# Fitting an antibody to a helical face of a DUF2753 protein

The target is a DUF2753 domain-containing protein from Alteromonadaceae. Its site is a helical surface mixing aromatic, aliphatic and charged side chains, and the binder is an antibody Fv.

Target sequence: MRSSLLCPVYRKWLQLHPEQARFERQKLKLEALQLRRDGELSRARKLYTQVWEIAQSILFALRRPDSASQIYHQDLVSFVAAAMAVSDCSKAQPEFSKDVLNDTQQQLTALMPLYASEPQLLSTIHQLKEWLRHDDVMQFSTHLH

Starting design: VH: QVQLQESGPGLVKPSETLSLTCTVSGFSVRFALLHWVRQAPGKGLEWLGVISGNGQTSYNTPFTSRLTISVDTSKNQFSLKLSSVTAADTAVYYCARLLSVSPNHWGQGTLVTVSS VL: EIVLTQSPDFQSVTPKEKVTITCRASQSVYDKLHWYQQKPDQSPKLLIKHADELESGIPSRFSGSGSGTDFTLTINSLEAEDAATYYCQQDHIVPYTFGQGTKLEIK

Predicted structure:
């Protein structure tokens, strides 16, 4: 809906239609990449924020009994990748970047009960949480030098 | 300069497969969404399907059993195959890059006639 | 599948007058509704994106409005060169769809 945040009604619709949401996630990611290549970082950041919100809605969708673990793995990776893309486009808004990364950490933690019977996906969540923490430290290190 | 150009046979016999290629320059198909749209003579635009550079596709419902869209990143091309064609498949076929935040790009279109 | 229904199908119009074309979606497409112009033997040309955002290089006499299910394309002072067929298109739900088209002719 809006360029920076999706409206709650639309987010609920995305959560109820994860296959459509996955396609929209990919579409907006490609458009944000083009904006980033064109140097339009503020517009890219807003679009990547929408990608991040879509990725979150997919993760909290009702799990289908016939879905493969690889789909959920891709969804988890896509959520974290979107958060990192927002951070990469937010050098002028470091507090916004930190808020997105911190919220991503909290949402990954909130997802763990949904995957209690899926040790491979739980392991993926732990690796992604560590990657987010390590990336944040590396960003501080490069700025101090 | 972005350019899309359709190519392929202009005449296809009934029951055979219509095959078209969209040759792309000015951007990498690897990072794009490409659409196929057709228009029967004197009729409106009909969306056929879309492919992302990673090979993810979606097809319009009447075509799910007959349509294949593919991508060749080494040649920077997208392709369309429509099987079991009839006269109703006679149309101008367009490939297009349809973006919501950037200018759209359309090929010139190519007429494909299905006739015995 | 989202059906887009345009009105009217055809309109004969006097230059300089205001023209309004409507598009109604069978379910909400939010703001993911776009307007195209197509002249004979030409590819479609994007006029309006996201319901109301004028595409670069399109004359300001074109405007769009609406959200959800009801959308309008307006040409505020028709020029002879605006004789064409106009389509709405949604990209909210795959499969994407076009309206049936509205043909404008100059009287």
């Amino acid at each position: 809906m809006r360029s920076s945040l999706l409206c709650p009604v639309y987010r609920k619709w995305l959560q109820l239609h994860p296959e459509q949401a996955r396609f929209e996630r990919q579409k907006l990611k490609l458009e944000a990449l083009q904006l980033r290549r064109d140097g339009e970082l503020s517009r890219a950041r807003k679009l990547y924020t929408q990608v991040w919100e879509i990725a979150q809605s997919i993760l909290f969708a009702l799990r289908r009994p016939d879905s493969a673990s690889q789909i959920y793995h891709q969804d988890l990776v896509s959520f974290v990748a979107a958060a990192m893309a927002v951070s990469d486009c937010s050098k002028a808004q470091p507090e916004f970047s930190k808020d997105v990364l911190n919220d991503t950490q909290q949402q990954l933690t909130a997802l763990m009960p949904l995957y209690a019977s899926e040790p491979q996906l739980l392991s993926t969540i732990h690796q992604l949480k560590e990657w987010l923490r390590h990336d944040d430290v590396m960003q501080f290190s490069t700025h101090l030098h | 300069q972005v350019q899309l150009q359709e190519s392929g046979p202009g005449l296809v016999k009934p029951s055979e497969t219509l095959s078209l290629t969209c040759t792309v320059s000015g951007f990498s198909v690897r990072f794009a969404l490409l659409h196929w749209v057709r228009q029967a003579p004197g009729k409106g635009l009909e969306w056929l399907g879309v492919i992302s550079g990673n090979g993810q596709t979606s097809y319009n419902t009447p075509f799910t059993s007959r349509l294949t869209i593919s991508v060749d990143t080494s040649k920077n091309q997208f392709s369309l195959k429509l099987s079991s064609v009839t006269a109703a498949d006679t149309a101008v076929y367009y490939c297009a890059r349809l973006l919501s935040v950037s200018p759209n790009h359309w090929g010139q279109g190519t007429l494909v006639t299905v006739s015995s | 599948e989202i059906v887009l229904t345009q009105s009217p199908d055809f309109q004969s119009v006097t230059p300089k007058e205001k023209v309004t074309i409507t598009c109604r979606a069978s379910q909400s497409v939010y703001d993911k509704l776009h307007w195209y112009q197509q002249k004979p033997d030409q590819s479609p040309k994007l006029l309006i994106k996201h319901a109301d955002e004028l595409e670069s290089g399109i004359p300001s006499r074109f405007s769009g409005s609406g959200s959800g299910t009801d959308f309008t394309l307006t040409i505020n002072s028709l020029e002879a060169e605006d004789a064409a067929t106009y389509y709405c298109q949604q990209d909210h739900i795959v499969p994407y769809t076009f309206g049936q088209g509205t043909k404008l002719e100059i009287k």

All structures and mutation effects here come from computational prediction, and none is measured. Numbering runs sequentially along each chain, and antibody residues are marked heavy or light.

At the start, the heavy chain's third loop lies against target E31, Q34 and L35, while the light chain reaches target Y10 and W13. Both chains meet at target F23 and K27. Each trial modifies the best design so far, the incumbent.

## Around target E31 and Y10

Heavy S100 hydrogen-bonds to target E31 through both backbone and side chain, and light Y30 rests on target Y10. What follows from heavy S100Y with light Y30A? The pair is predicted to be harmful, and no reliable pose emerges. Tyrosine may crowd the serine's space, while alanine gives up a ring, but either could be responsible.

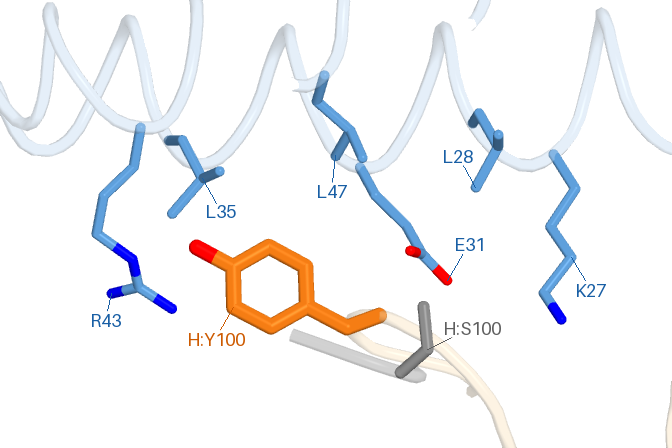
Heavy S100Y is overlaid on the incumbent's pose near target K27, E31 and L35, with the old side chain gray, the new one orange and the target blue. Only one of the repeated predictions is pictured each time, with dashes for its possible hydrogen bonds; the text follows the consensus of the predictions, so the two can differ.

What if those same partners of target E31 and Y10 become acidic, through heavy S100E and light Y30E? This is expected to reduce affinity sharply. The antibody cannot be placed with confidence, though repulsion between heavy E100 and target E31 is a plausible contributor.

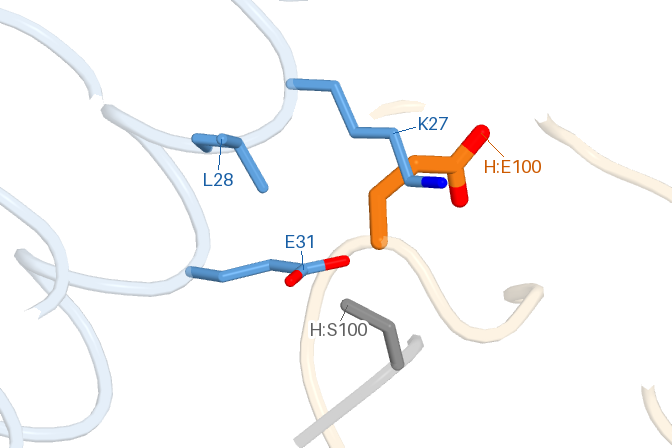
Heavy S100E is overlaid on the incumbent's pose beside target K27, L28 and E31.

Heavy F31 lies against target L33 and R37. How does heavy F31I fare alongside light Y30R, which again replaces the ring on target Y10? The combination is predicted to be helpful and becomes the incumbent. Light R30 still rests on target Y10, but heavy I31 only grazes target L30, L33 and R37. Heavy V101 also loses target R43 and L47, and light K32 loses its salt bridge to target E24. The contacts therefore do not explain the gain.

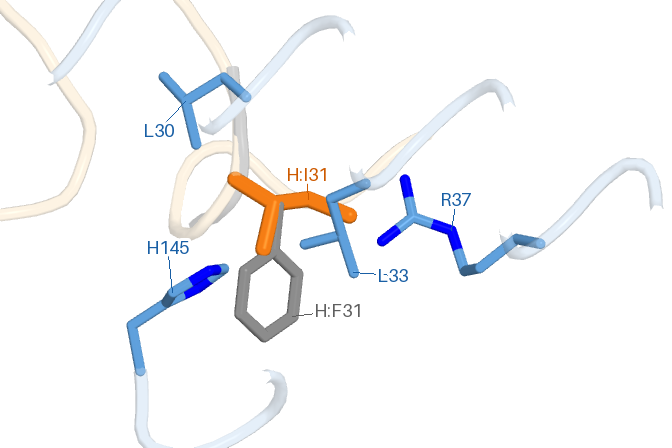
Heavy F31I is shown with target L30, L33 and R37.

## Along the helix from target F23 to R37

Heavy S52 just brushes target Q26 and L30, while light R30 leans on target Y10. What do the hydrophobic replacements heavy S52I and light R30M do? A large loss of affinity is expected, and the pose is uncertain. Isoleucine's branching may fit poorly, or the arginine may be missed.

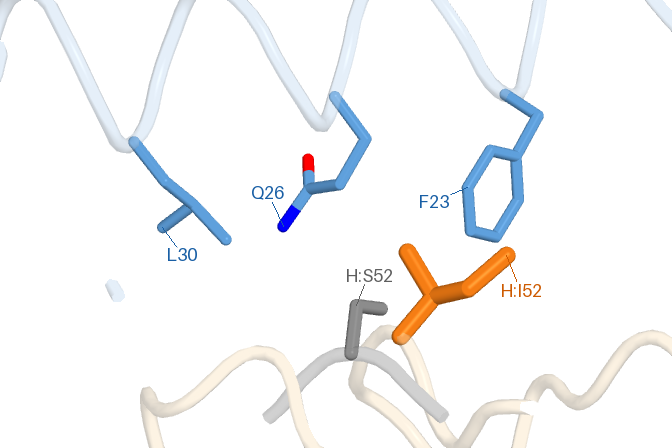
Heavy S52I is overlaid on the incumbent's pose near target F23, Q26 and L30.

And heavy S100F alone, replacing the serine bonded to target E31? It is predicted to be very harmful, leaving no dependable pose. Here the effect belongs to one position. Together with the tyrosine and glutamate variants, it suggests that this spot needs a small residue, perhaps one with a hydroxyl.

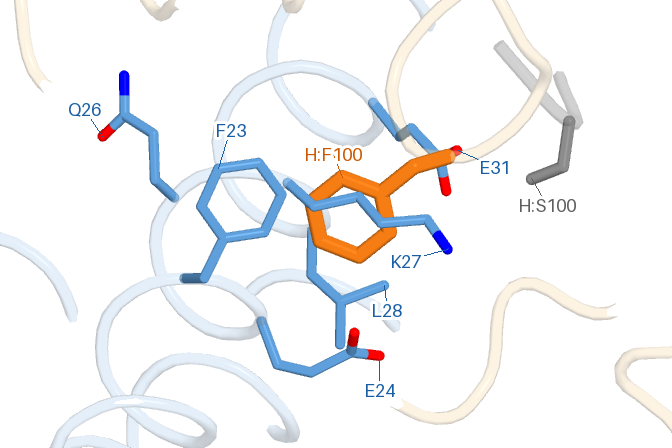
Heavy S100F is overlaid on the incumbent's pose near target K27, L28 and E31.

Suppose phenylalanine instead replaces the serine skimming target Q26 and L30: what does heavy S52F bring? It is expected to enhance affinity and is carried forward. The ring packs against target F23, Q26, K27 and L30. It probably fills space that serine left open, meeting an aromatic neighbour and the nonpolar stems of polar side chains.

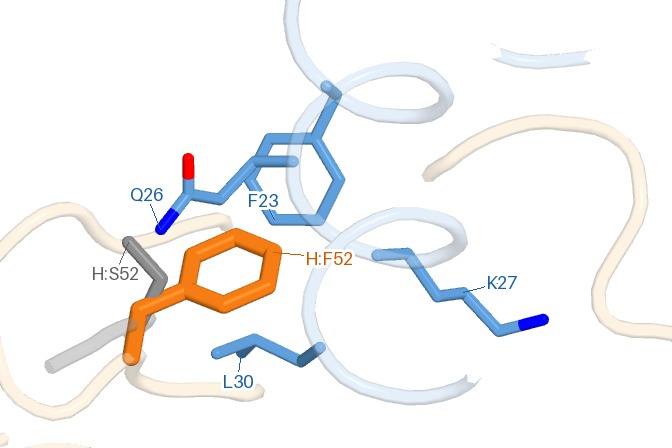
Heavy S52F is shown among target F23, Q26, K27 and L30.

In this incumbent, heavy I31 contacts target L33, and heavy L99 contacts target E31. Where does heavy I31L/L99S lead? The pair is predicted to be helpful, and both mutations stay. Heavy L31 now rests on target R37, while heavy S99 lightly touches target E31 and Q34. New hydrogen bonds join light R30 to target Y10 and light Y96 to target K27. The interface may settle more comfortably, though neither mutation can claim the credit alone.

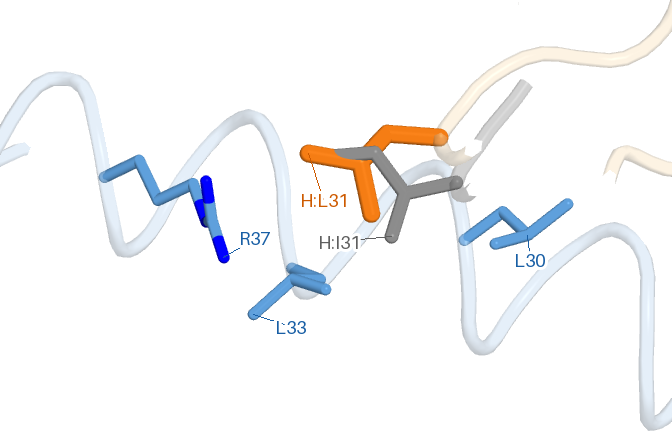
Heavy I31L is shown beside target L30, L33 and R37.

## The heavy chain's first two loops and their light chain partners

Heavy F52 now sits against target F23, Q26 and K27, whereas light E55 has no lasting target contact. What happens with heavy F52S and light E55A? Predicted affinity falls steeply. Heavy S52 hydrogen-bonds to target Q26, but the ring's packing is gone, as is the backbone bond from heavy S100 to target E31. Ring removal is the likelier cause, given the earlier single mutation here.

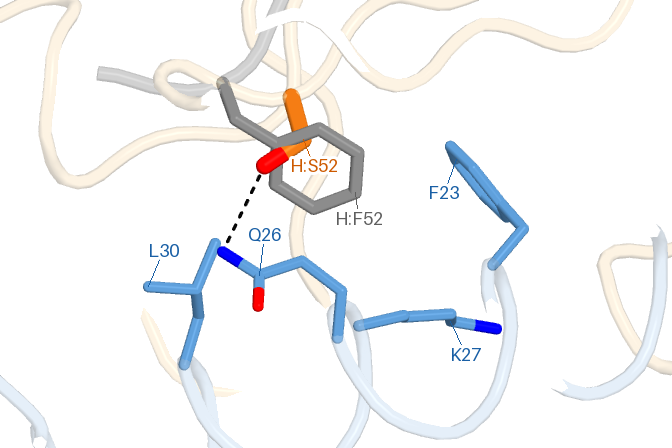
Heavy F52S is shown with target F23, Q26, K27 and L30.

Light V94 touches target F23 and bonds to target Q20 through its backbone. What about light V94Y with heavy F52H, a different ring for target F23, Q26 and K27? Together they are predicted to be very harmful. Heavy H52 contacts target Q26 and L30 but misses F23 and K27. Light Y94 keeps the valine's contacts, yet light Y96 leaves target F23. Poorer coverage of that phenylalanine may explain the result.

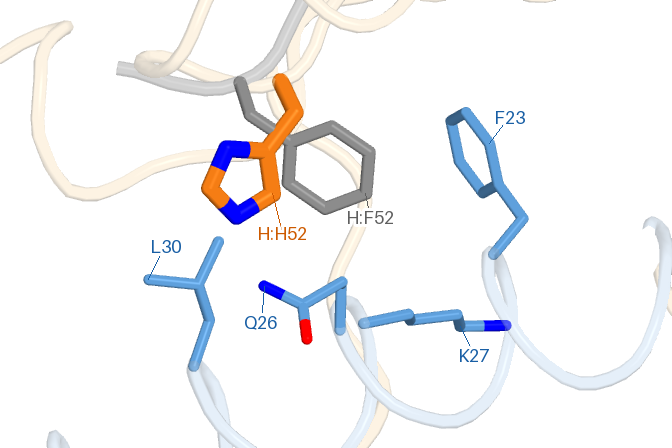
Heavy F52H is shown near target F23, Q26, K27 and L30.

How about heavy L31G/F52I, removing the leucine on target R37 and the ring on target F23, Q26 and K27? This is expected to reduce affinity greatly. Heavy I52 retains target F23 and Q26, while heavy G31 scarcely reaches target L30. The pose shifts, separating light R30 from target Y10 and breaking the bond from light V94 to target Q20. Changes in heavy chain shape seem to spread across the interface.

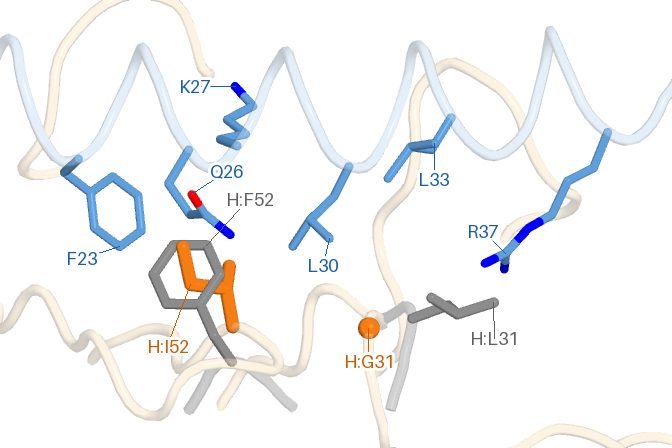
Heavy L31G/F52I is shown along target F23, Q26, L30 and R37.

Heavy L31 leans on target R37, and heavy L34 makes no steady contact with the target. What does heavy L31N/L34N change? It is predicted to be harmless but brings no clear gain, so the incumbent stays. Heavy N31 only grazes target R37, and heavy N34 remains out of contact. Close packing at this edge appears dispensable.

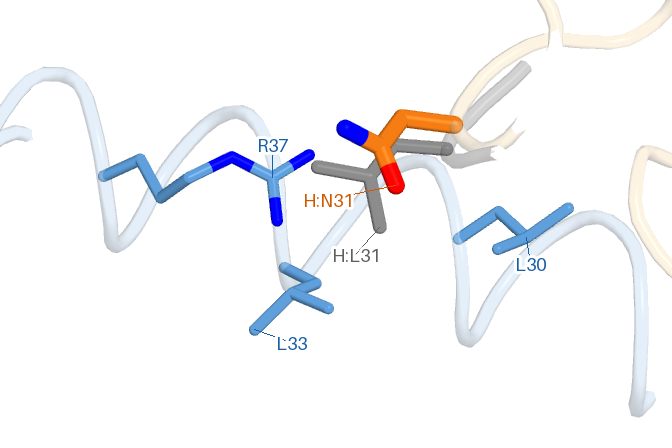
Heavy L31N is shown with target L30, L33 and R37.

What if heavy L31R/V50D puts charges where leucine meets target R37 and valine meets target F23? A severe drop in affinity is predicted, without a trustworthy pose. The new arginine may repel target R37, and aspartate would probably pay dearly for shedding water beside an aromatic ring.

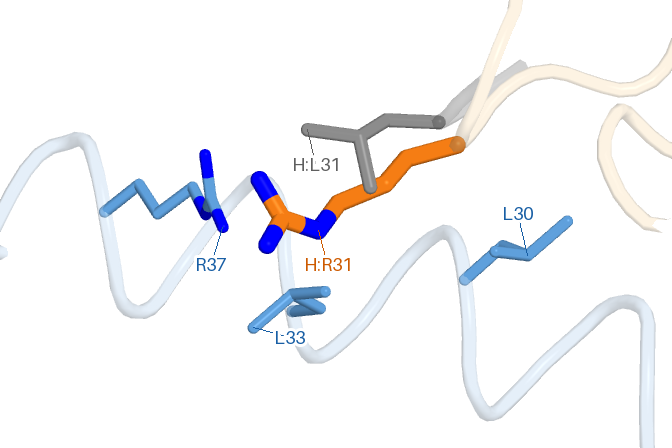
Heavy L31R is overlaid on the incumbent's pose beside target L30, L33 and R37.

Heavy Q56 skims target Q26, which heavy F52 covers along with target F23 and K27. How does heavy F52N/Q56N compare? It is predicted to be strongly harmful. Heavy N52 keeps only target Q26, heavy N56 brushes target F23, and light R30 and Y96 lose their hydrogen bonds. A small amide probably cannot replace the ring's broad surface.

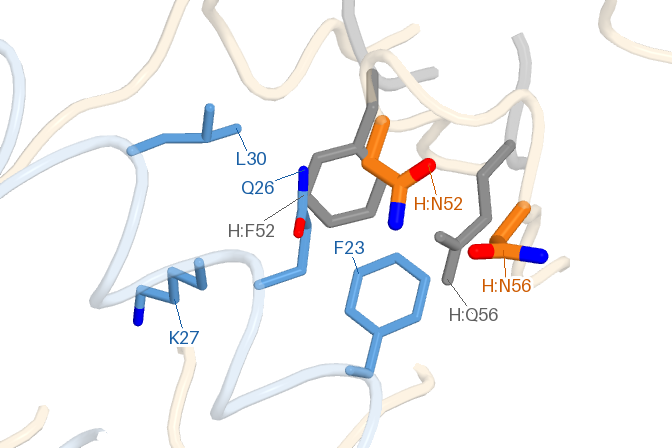
Heavy F52N/Q56N is shown near target F23, Q26, K27 and L30.

What comes of exchanging that same ring through heavy F52I, while light R30G removes the side chain packed against and bonded to target Y10? The pair is expected to reduce affinity. Heavy I52 still reaches target F23, Q26 and K27, but light G30 has no stable contact. Light V94 loses its bond to target Q20, as in the preceding isoleucine variant, suggesting that touching the same residues does not guarantee the same fit.

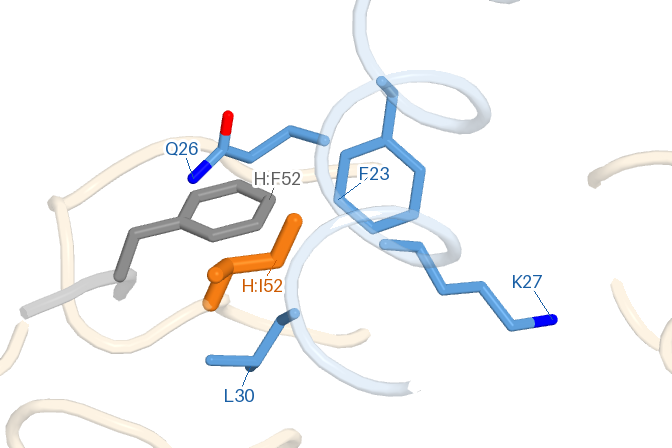
Heavy F52I is shown among target F23, Q26, K27 and L30.

## Where the chains meet at target K27

Heavy L33 lies along target K27. What does heavy L33K do by itself? The mutation is predicted to be very harmful, and no convincing pose results. A likely reason is that it replaces nonpolar packing with a positive charge beside another lysine.

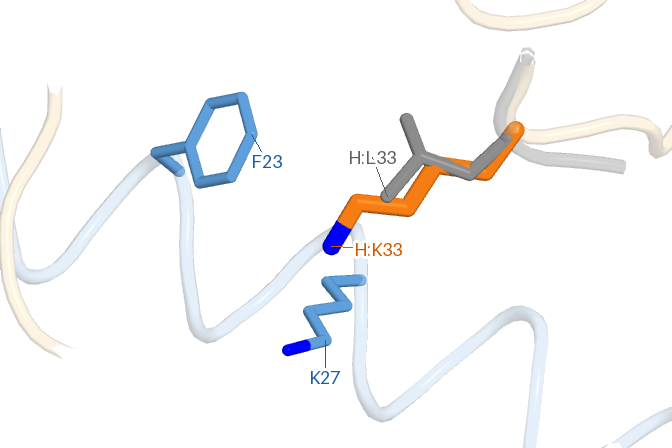
Heavy L33K is overlaid on the incumbent's pose near target F23 and K27.

Light V94 and Y96 both touch target F23, the first also bonding to target Q20 and the second to target K27. What is the effect of light V94K/Y96F? Expected affinity drops substantially. Both positions still contact target F23, and the backbone bond to target Q20 survives, but phenylalanine lacks the hydroxyl for target K27. The pose shifts, and light R30 loses its bond to target Y10. The missing hydroxyl, the added charge or both may be responsible.

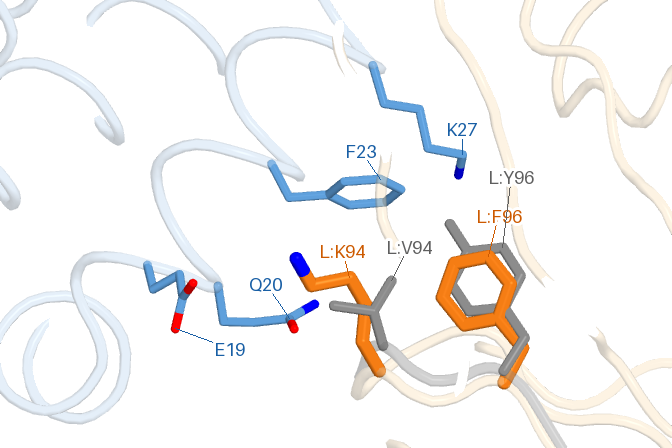
Light V94K/Y96F is shown with target E19, Q20, F23 and K27.

## The interface as a whole

The best design carries heavy F31L/S52F/L99S and light Y30R, and it is predicted to bind far better than the start.

Final design: VH: QVQLQESGPGLVKPSETLSLTCTVSGFSVRLALLHWVRQAPGKGLEWLGVIFGNGQTSYNTPFTSRLTISVDTSKNQFSLKLSSVTAADTAVYYCARLSSVSPNHWGQGTLVTVSS VL: EIVLTQSPDFQSVTPKEKVTITCRASQSVRDKLHWYQQKPDQSPKLLIKHADELESGIPSRFSGSGSGTDFTLTINSLEAEDAATYYCQQDHIVPYTFGQGTKLEIK

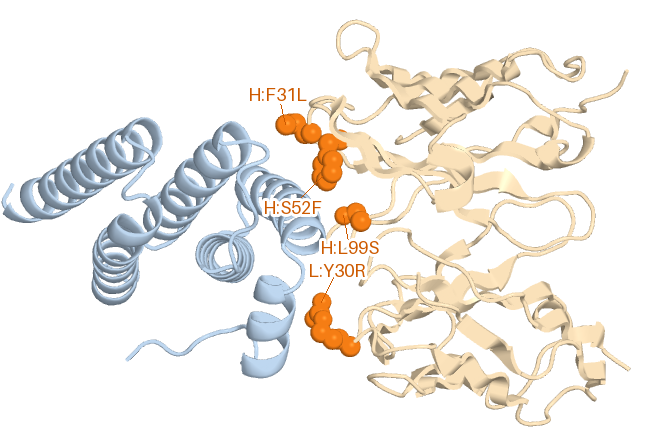
The final complex shows the target in pale blue and the binder in pale orange, with side chains that differ from the start as orange spheres.

What, then, does this target want? Around target F23 and K27, the predictions favor phenylalanine at heavy 52, supported by nonpolar heavy L33 and V50. The charged tip of target K27 has polar partners in light D91, which forms a salt bridge, and light Y96, which offers a hydrogen bond.

On one flank, the favored design keeps a small serine at heavy 100 against target E31, with heavy V101 packing nearby. On the other, it places arginine at light 30 against target Y10 and preserves the backbone bond from light V94 to target Q20. Heavy 31 appears more forgiving, accepting leucine or asparagine.

The predictions argue most directly against bulk at heavy 100, positive charge at heavy 33 and giving up the phenylalanine at heavy 52. With less certainty, because the mutations came in pairs, they also disfavor charges at heavy 31, heavy 50 or light 94, and removal of the light Y96 hydroxyl.